Researcher: Which surface of the target, an actinomycete protein of peptidase inhibitor family I36, does this antibody Fv cover?

Target: MPTAAASASECGGGLVCIFNEANFGGFLGSRGPGIGIMNVSRNANDKMSSWINNTGGHAAWYQHANGGGKCHTMTPFSNNNYVGWWSNDTLTSWRTNRGC

Starting Fv: VH: EVQLVQSGAEVKKPGSSVKVSCKASGGSFNSNGISWVRQAPGQGLEWMGVINPVNGVTMYAQKFQGRVTITADESTSTAYMELSSLRSEDTAVYYCARLIYDQDSDKEDLYWGQGTLVTVSS VL: NFMLTQPHSVSESPGKTVTISCTRSSGSIGDFYVQWYQQRPGSAPTTVIYLDNKRPSGVPDRFSGSIDSSSNSASLTISGLKTEDEADYYCQSAGSNHAYIVFGGGTKLTVL

Predicted complex (target, then binder):
Amino acid sequence: MPTAAASASECGGGLVCIFNEANFGGFLGSRGPGIGIMNVSRNANDKMSSWINNTGGHAAWYQHANGGGKCHTMTPFSNNNYVGWWSNDTLTSWRTNRGC
Amino acid sequence: EVQLVQSGAEVKKPGSSVKVSCKASGGSFNSNGISWVRQAPGQGLEWMGVINPVNGVTMYAQKFQGRVTITADESTSTAYMELSSLRSEDTAVYYCARLIYDQDSDKEDLYWGQGTLVTVSS
Amino acid sequence: NFMLTQPHSVSESPGKTVTISCTRSSGSIGDFYVQWYQQRPGSAPTTVIYLDNKRPSGVPDRFSGSIDSSSNSASLTISGLKTEDEADYYCQSAGSNHAYIVFGGGTKLTVL
């Protein structure tokens, strides 16, 4: 399905973005800089498989609500095309401007 | 081992353009951004911009907006910085740099290319 | 935009301690991570401090970084100075919305 490349283009400059499928398929949402820990919507909960950080700041995502559980760092201007079997579909909350 | 190897020194005339290459090895080329920083003789470091190779998104310093273009080519693992409308004050060493994060150790390292001297003279 | 102001030069004797300041002209220093780079003559810079106070592998613990919100500044402290520490040092931080990067003007450290 060619939408993985198209979904990746939805992550413009200044955004941190999360995706349902590996290789940036199925855009779930984005956040701008300066957003504290926030839970994802019910529809996005426990669905993330990949992410892009198109900001100059660190970001983080968490296994549980309200910054709980295991924390994973998203470094500036980087991405992860698959968060791995153990972390896949566990994202519940995230923040921008700070890593773990 | 992470390495950044840049193209060789260039001598340019005012009004022309220069395109400096930065070949990255070690790790996945698309996973991390490549930044460009310059240093005029006897001067400090000056940030120019960055590209995220995954989708080609760039950010540029305001000073260079409109004159700089940063690109990346995954097939050759090479990033490029092109600076147009060159002036004598563009004489500098141009560096590429890449931030690599190791998930297992939770440590970051910034790797620098060796630098490319661009001289702009009549 | 904002500026990061460093002293132009500092000097100190081997075995002593030096502190290099980096003052942010606008925005809070505590809202944006600070990095410190060492550059020896003829070489590319190398990182000595990242994320305010962390050291990369291979950087000795006599290098430390700190943030002072009251003076809106960051500091690099080098204790037990050695002659090989003689170099230029640059602080670096991000601007609003993490949309751009600024380096300080640089500090020449002389070890007498």
């Amino acid at each position: 399905m060619p939408t993985a490349a198209a979904s990746a283009s939805e992550c413009g400059g200044g955004l941190v973005c999360i995706f349902n499928e590996a290789n940036f398929g199925g855009f779930l949402g984005s956040r701008g800089p300066g957003i504290g820990i926030m839970n994802v919507s019910r529809n996005a909960n426990d669905k993330m498989s990949s992410w892009i950080n198109n900001t100059g700041g660190h970001a983080a995502w968490y296994q549980h609500a309200n910054g709980g559980g295991k924390c994973h760092t998203m470094t500036p201007f980087s991405n992860n095309n698959y968060v791995g079997w153990w972390s896949n579909d566990t994202l519940t909350s995230w923040r921008t401007n700070r890593g773990c | 081992e992470v390495q950044l190897v840049q193209s060789g020194a260039e001598v340019k005339k005012p009004g022309s353009s220069v395109k400096v290459s930065c070949k990255a090895s070690g790790g996945s080329f698309n996973s991390n951004g490549i930044s460009w920083v310059r240093q005029a003789p006897g001067q400090g470091l000056e940030w120019m911009g960055v590209i995220n190779p995954v989708n080609g998104v760039t950010m540029y310093a305001q000073k260079f907006q409109g004159r700089v273009t940063i690109t990346a080519d995954e097939s050759t693992s090479t990033a490029y910085m092109e600076l147009s409308s060159l002036r004598s004050e563009d004489t500098a060493v141009y560096y590429c740099a890449r931030l690599i994060y190791d998930q297992d150790s939770d440590k970051e390292d910034l790797y620098w290319g060796q630098g490319t001297l661009v001289t702009v003279s009549s | 935009n904002f500026m990061l102001t460093q002293p132009h030069s500092v000097s100190e004797s081997p075995g002593k301690t030096v502190t290099i300041s980096c003052t942010r002209s606008s925005g809070s220093i505590g809202d944006f991570y600070v990095q410190w780079y060492q550059q020896r003559p003829g070489s590319a810079p190398t990182t000595v401090i990242y994320l305010d106070n962390k050291r990369p592998s291979g950087v000795p613990d006599r290098f430390s970084g700190s943030i002072d919100s009251s003076s809106n500044s960051a500091s690099l402290t080098i204790s037990g100075l050695k002659t090989e520490d003689e170099a230029d040092y640059y602080c670096q931080s991000a601007g609003s919305n993490h949309a751009y990067i600024v380096f300080g003007g640089g500090t020449k450290l002389t070890v007498l």

Modeller: It covers a patch of strands and loops. The heavy chain lies over the target's strand residues Asn54, Phe77 and Asn79, and the light chain meets the loops carrying His58 and Arg98. Numbering is sequential along each chain, and binder residues are marked heavy or light. All structures and binding effects here are predictions, not experimental results.

Researcher: What does heavy serine 31 to asparagine do in CDR-H1?

Modeller: Predicted binding is unchanged. Either residue hydrogen-bonds to target Asn79 backbone to backbone, so the side chain probably matters little. The start remains the running best.

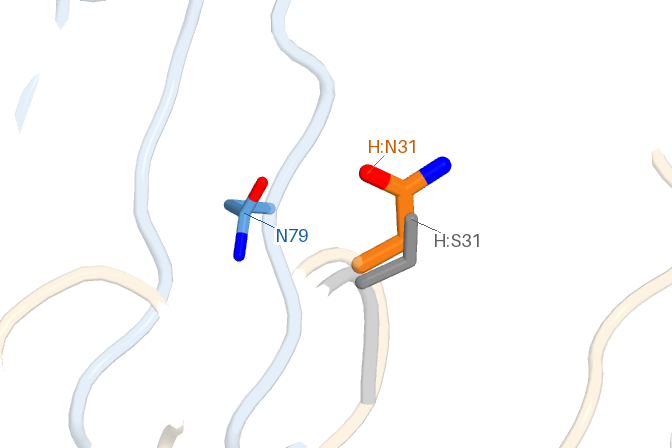
Heavy serine 31 to asparagine beside target Asn79, with the old side chain gray, the new one orange and the target blue. In every panel, a dashed line is a polar contact in that particular model; a bond that most other predictions lack is treated as absent in the text.

Researcher: And heavy tyrosine 101 to proline, in CDR-H3?

Modeller: The modelled interface deteriorates. Tyrosine rests against target Thr73 and Thr75, whereas proline only grazes His58 and Thr75. Heavy Gln103 picks up target Thr73, but heavy Glu108 loses its hydrogen bond to target His58, among other shifts that suggest proline reshapes the loop.

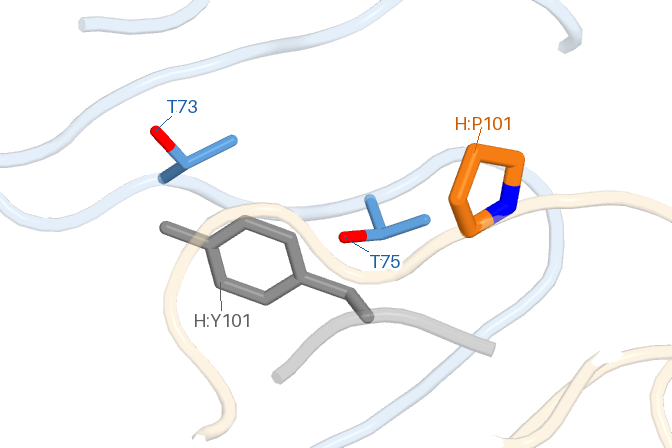
Heavy tyrosine 101 to proline, with target Thr73 and Thr75.

Researcher: How does heavy asparagine 52 to leucine fare in CDR-H2?

Modeller: Predicted binding is reduced. Asparagine hydrogen-bonds to target Asn54 and the Asn53 backbone. Leucine cannot, and its packing against target Phe77 and Ser78 apparently fails to compensate. Heavy Asn55 also loses its bond to target Asn54.

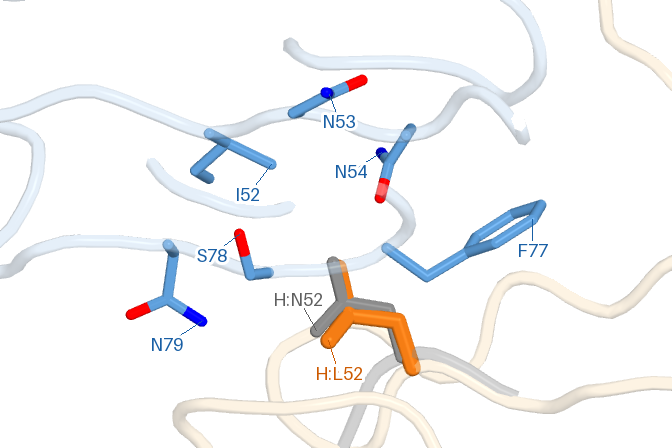
Heavy asparagine 52 to leucine, with target Asn53, Asn54, Phe77 and Ser78.

Researcher: What about heavy valine 50 to histidine, in the same loop?

Modeller: This variant reduces predicted binding. Both residues contact target Phe77, so the contacts alone don't explain it. A compact, nonpolar side chain may suit that ring better.

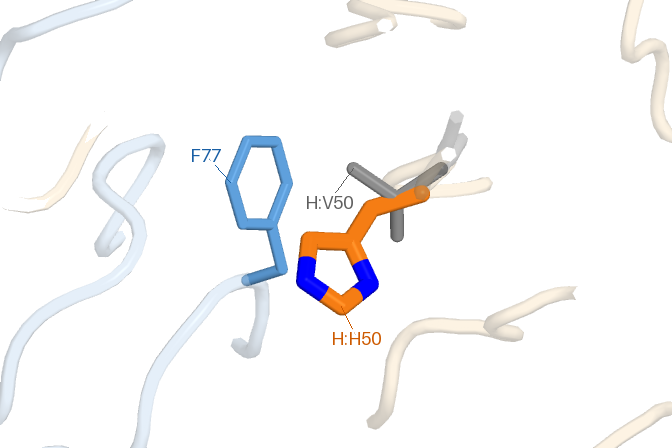
Heavy valine 50 to histidine, with target Phe77.

Researcher: In CDR-L1, what comes of light glycine 30 to tyrosine?

Modeller: Predicted binding stays about the same. The backbone bond to target Arg98 persists, the new ring leans on that arginine, and light Asp52 gains a salt bridge to it. Despite these additions, the mutation is not carried forward.

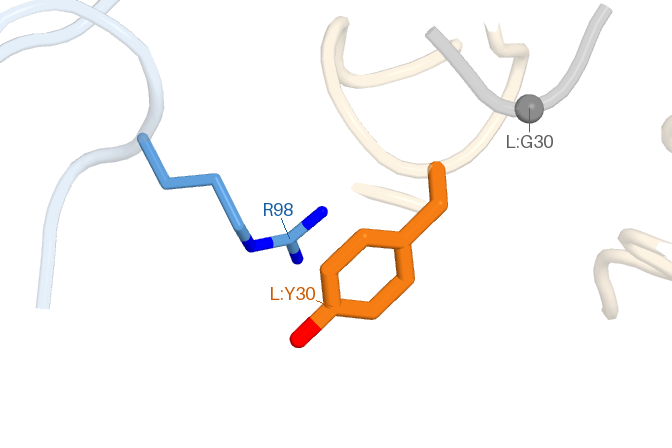
Light glycine 30 to tyrosine, with target Arg98.

Researcher: And heavy asparagine 30 to glutamine, in CDR-H1?

Modeller: It leaves predicted binding unchanged. The hydrogen bond to target Asn79 comes from the binder's backbone and survives the longer side chain.

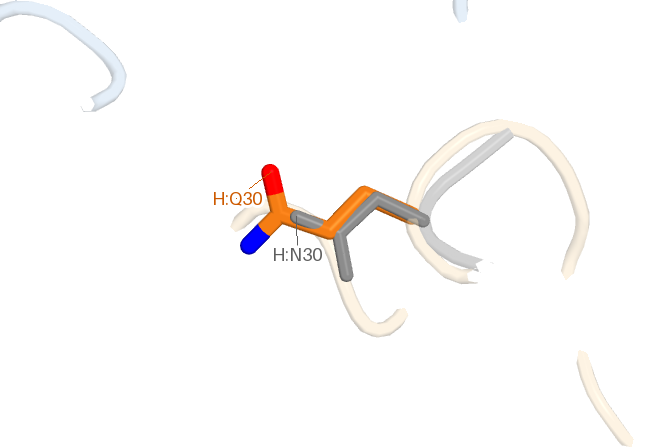
Heavy asparagine 30 to glutamine in close-up.

Researcher: What happens with heavy methionine 59 to tryptophan, in CDR-H2?

Modeller: The modelled interface neither improves nor deteriorates. Packing moves from target Phe77 to Gly13 and Gly14, and contacts appear elsewhere, including light Asp52 with target Arg98. Gains and losses may cancel.

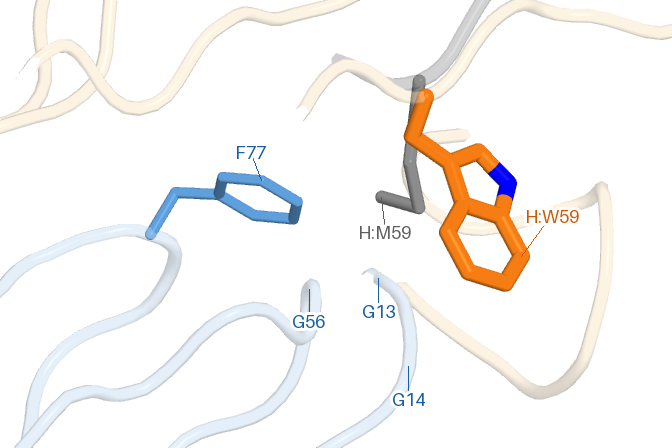
Heavy methionine 59 to tryptophan, with target Gly13, Gly14 and Phe77.

Researcher: How about heavy glutamine 103 to serine, in CDR-H3?

Modeller: Predicted binding is unchanged. Glutamine only brushes target His72 and Thr73, and serine makes no lasting contact, so there seems little to lose.

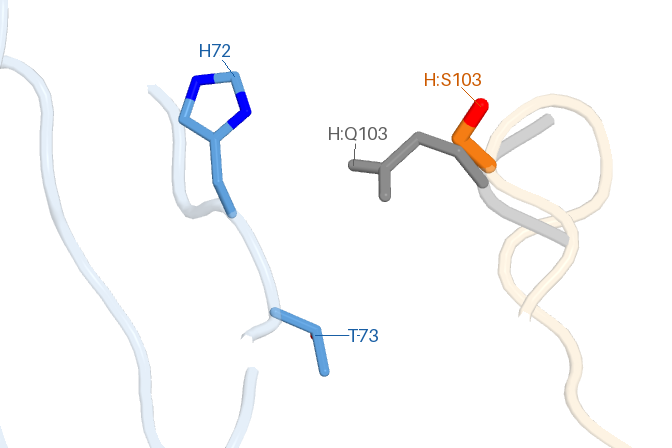
Heavy glutamine 103 to serine, with target His72 and Thr73.

Researcher: What does light glycine 30 to tryptophan do?

Modeller: Predicted binding is improved, and this variant becomes the running best. Tryptophan keeps the backbone bond to target Arg98 and lies against it, while light Asp52 forms the salt bridge. Tyrosine makes the same contacts without benefit, so they don't explain the difference. The broader indole ring may cover the positively charged arginine better.

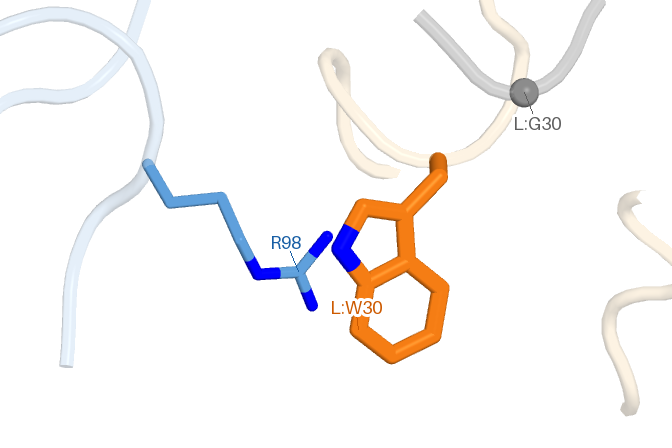
Light glycine 30 to tryptophan, with target Arg98.

Researcher: On that background, what about heavy valine 54 to phenylalanine, in CDR-H2?

Modeller: The modelled interface deteriorates sharply. Valine nestles against target Phe24, Ile52 and Asn79. Phenylalanine trades the Asn79 contact for target Ala8, and heavy Asn55 loses its bond to that alanine's backbone. The ring is probably too bulky here.

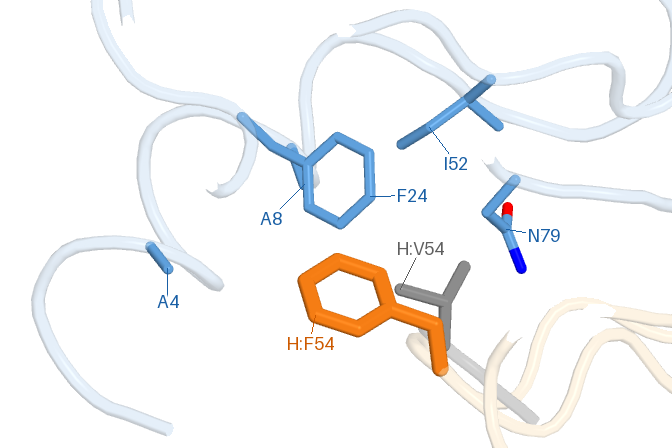
Heavy valine 54 to phenylalanine, with target Ala8, Phe24, Ile52 and Asn79.

Researcher: And heavy glutamate 108 to leucine, in CDR-H3?

Modeller: Predicted binding is greatly reduced. Glutamate sits against target His58 and hydrogen-bonds to it. Leucine has no polar group to offer the histidine and merely skims it and target Thr75.

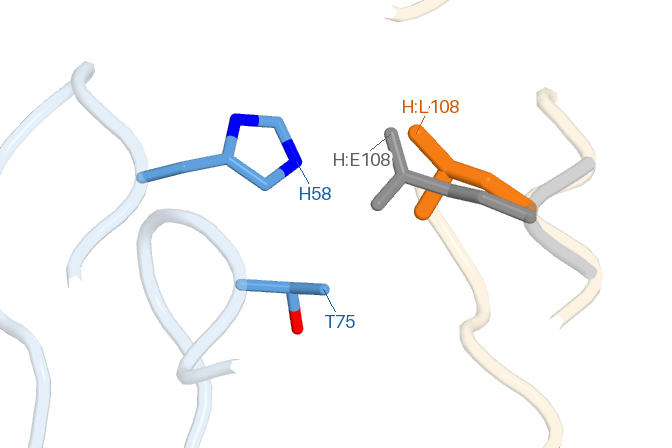
Heavy glutamate 108 to leucine, with target His58 and Thr75.

Researcher: How does heavy asparagine 52 to isoleucine compare with the running best?

Modeller: The modelled interface deteriorates. Packing against target Asn54 and Phe77 replaces the hydrogen bond to Asn54, and heavy Val54 and Val57 each lose some contact. As with leucine here, hydrophobic bulk seems a poor substitute for the amide.

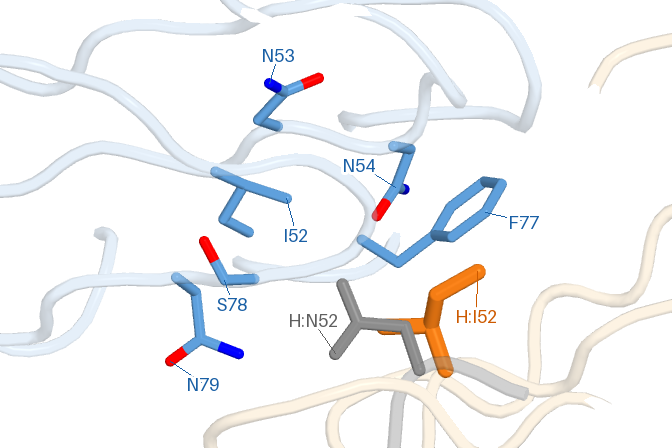
Heavy asparagine 52 to isoleucine, with target Asn54 and Phe77.

Researcher: What about heavy glutamate 108 to asparagine?

Modeller: Predicted binding is much reduced. The bond to target His58 disappears, leaving only glancing contact with it and target Thr75. Polarity alone seems insufficient without glutamate's reach or charge.

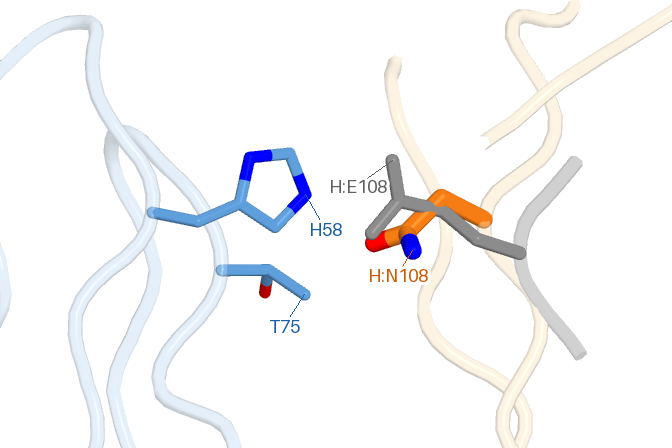
Heavy glutamate 108 to asparagine, with target His58 and Thr75.

Researcher: In CDR-L3, what follows from light tyrosine 100 to asparagine?

Modeller: Predicted binding is reduced. Tyrosine hardly reaches target Gly56 and Phe77, asparagine has no stable contact, and light His98 gains contact with target Pro33. These small changes leave the outcome unexplained.

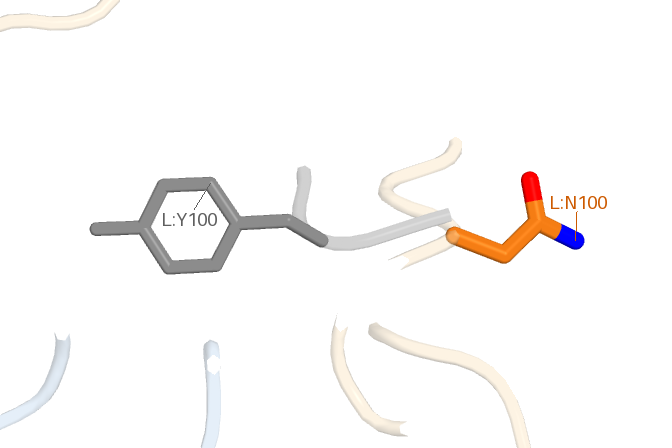
Light tyrosine 100 to asparagine, with the old binder laid onto the new pose.

Researcher: And heavy glutamate 108 to alanine?

Modeller: The modelled interface deteriorates, though less than with leucine or asparagine. Alanine loses hold of target His58 altogether. All these replacements forfeit the hydrogen bond, but the smallest may be easiest to accommodate.

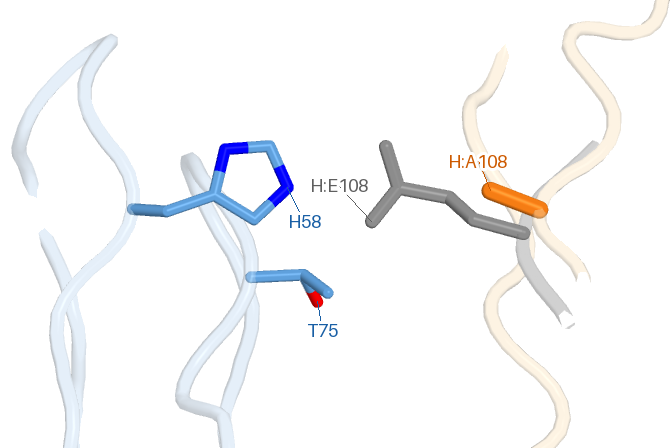
Heavy glutamate 108 to alanine, with target His58 and Thr75.

Researcher: What does heavy asparagine 52 to tyrosine do?

Modeller: It greatly reduces predicted binding. No reliable bound arrangement emerges, so the new contacts are unknown. The large ring plausibly cannot fit where asparagine bonds to target Asn54.

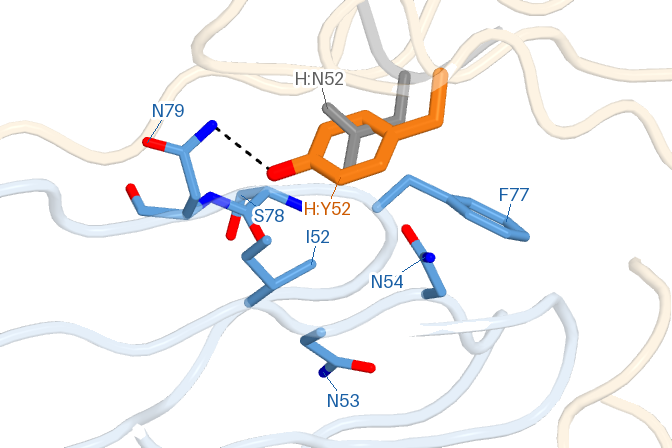
Heavy asparagine 52 to tyrosine, with target Asn54, Phe77 and Asn79.

Researcher: How about light alanine 99 to glycine, in CDR-L3?

Modeller: The modelled interface improves, and the mutation joins light Trp30 in the running best. Alanine has no consistent contact, whereas glycine bonds backbone to backbone with target Gly56. Light His98 also gains contact with target Gly14. Glycine's flexibility may let the loop settle against the target.

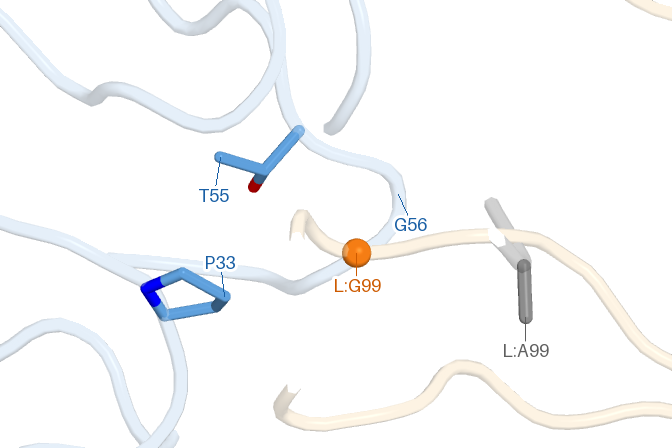
Light alanine 99 to glycine near target Pro33, Thr55 and Gly56, with the old binder laid onto the new pose.

Researcher: And light tyrosine 33 to threonine, in CDR-L1?

Modeller: Predicted binding is improved, and this mutation is kept too. Tyrosine lies against target His58 and Arg98 and bonds to the target's Gly99 backbone. Threonine concentrates on His58, both touching it and hydrogen-bonding to it. Light Phe32 loses contact with target Gly57, but heavy Asn32, Asn52 and Glu108 gain bonds to target Ser78, Asn79 and Thr75, respectively. The smaller side chain may let the heavy chain seat more closely.

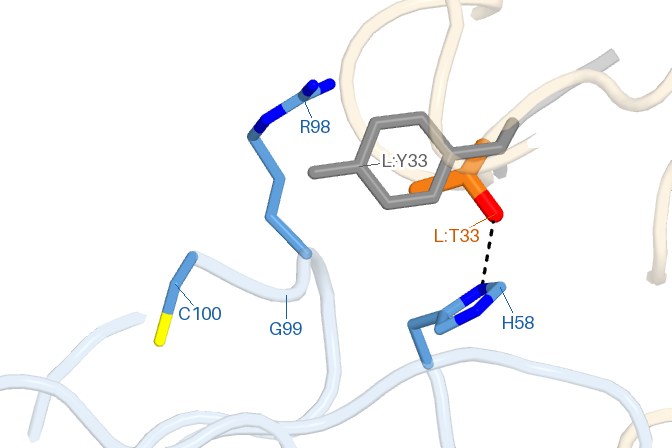
Light tyrosine 33 to threonine, with target His58, Arg98 and Gly99.

Researcher: Which variant is best overall?

Modeller: The one combining light glycine 30 to tryptophan, light alanine 99 to glycine and light tyrosine 33 to threonine. Its predicted binding is greatly improved over the start, and its interface is modelled with confidence.

Its sequence: VH: EVQLVQSGAEVKKPGSSVKVSCKASGGSFNSNGISWVRQAPGQGLEWMGVINPVNGVTMYAQKFQGRVTITADESTSTAYMELSSLRSEDTAVYYCARLIYDQDSDKEDLYWGQGTLVTVSS VL: NFMLTQPHSVSESPGKTVTISCTRSSGSIWDFTVQWYQQRPGSAPTTVIYLDNKRPSGVPDRFSGSIDSSSNSASLTISGLKTEDEADYYCQSAGSNHGYIVFGGGTKLTVL

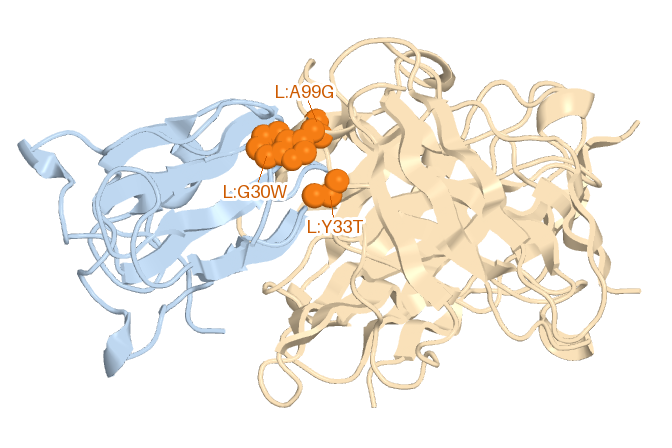
The whole final complex, target pale blue and binder pale orange, with side chains that differ from the start as orange spheres.

Researcher: What does this target want from a binder?

Modeller: The predictions favor well-placed polar partners: heavy Glu108 and a small hydrogen-bonding light Thr33 at target His58, and heavy Asn52 at target Asn54. They favor compact valines at heavy 50, against target Phe77, and heavy 54, against target Phe24 and Ile52. Tryptophan at light 30 suits target Arg98, glycine at light 99 suits the target's Gly56 backbone, and the tyrosines at heavy 101 and light 100 are worth keeping.

Heavy 30, 31, 59 and 103 tolerate the replacements tried. The predictions argue against bulkier residues at heavy 50, 52 and 54, proline at heavy 101, and giving up the carboxylate at heavy 108.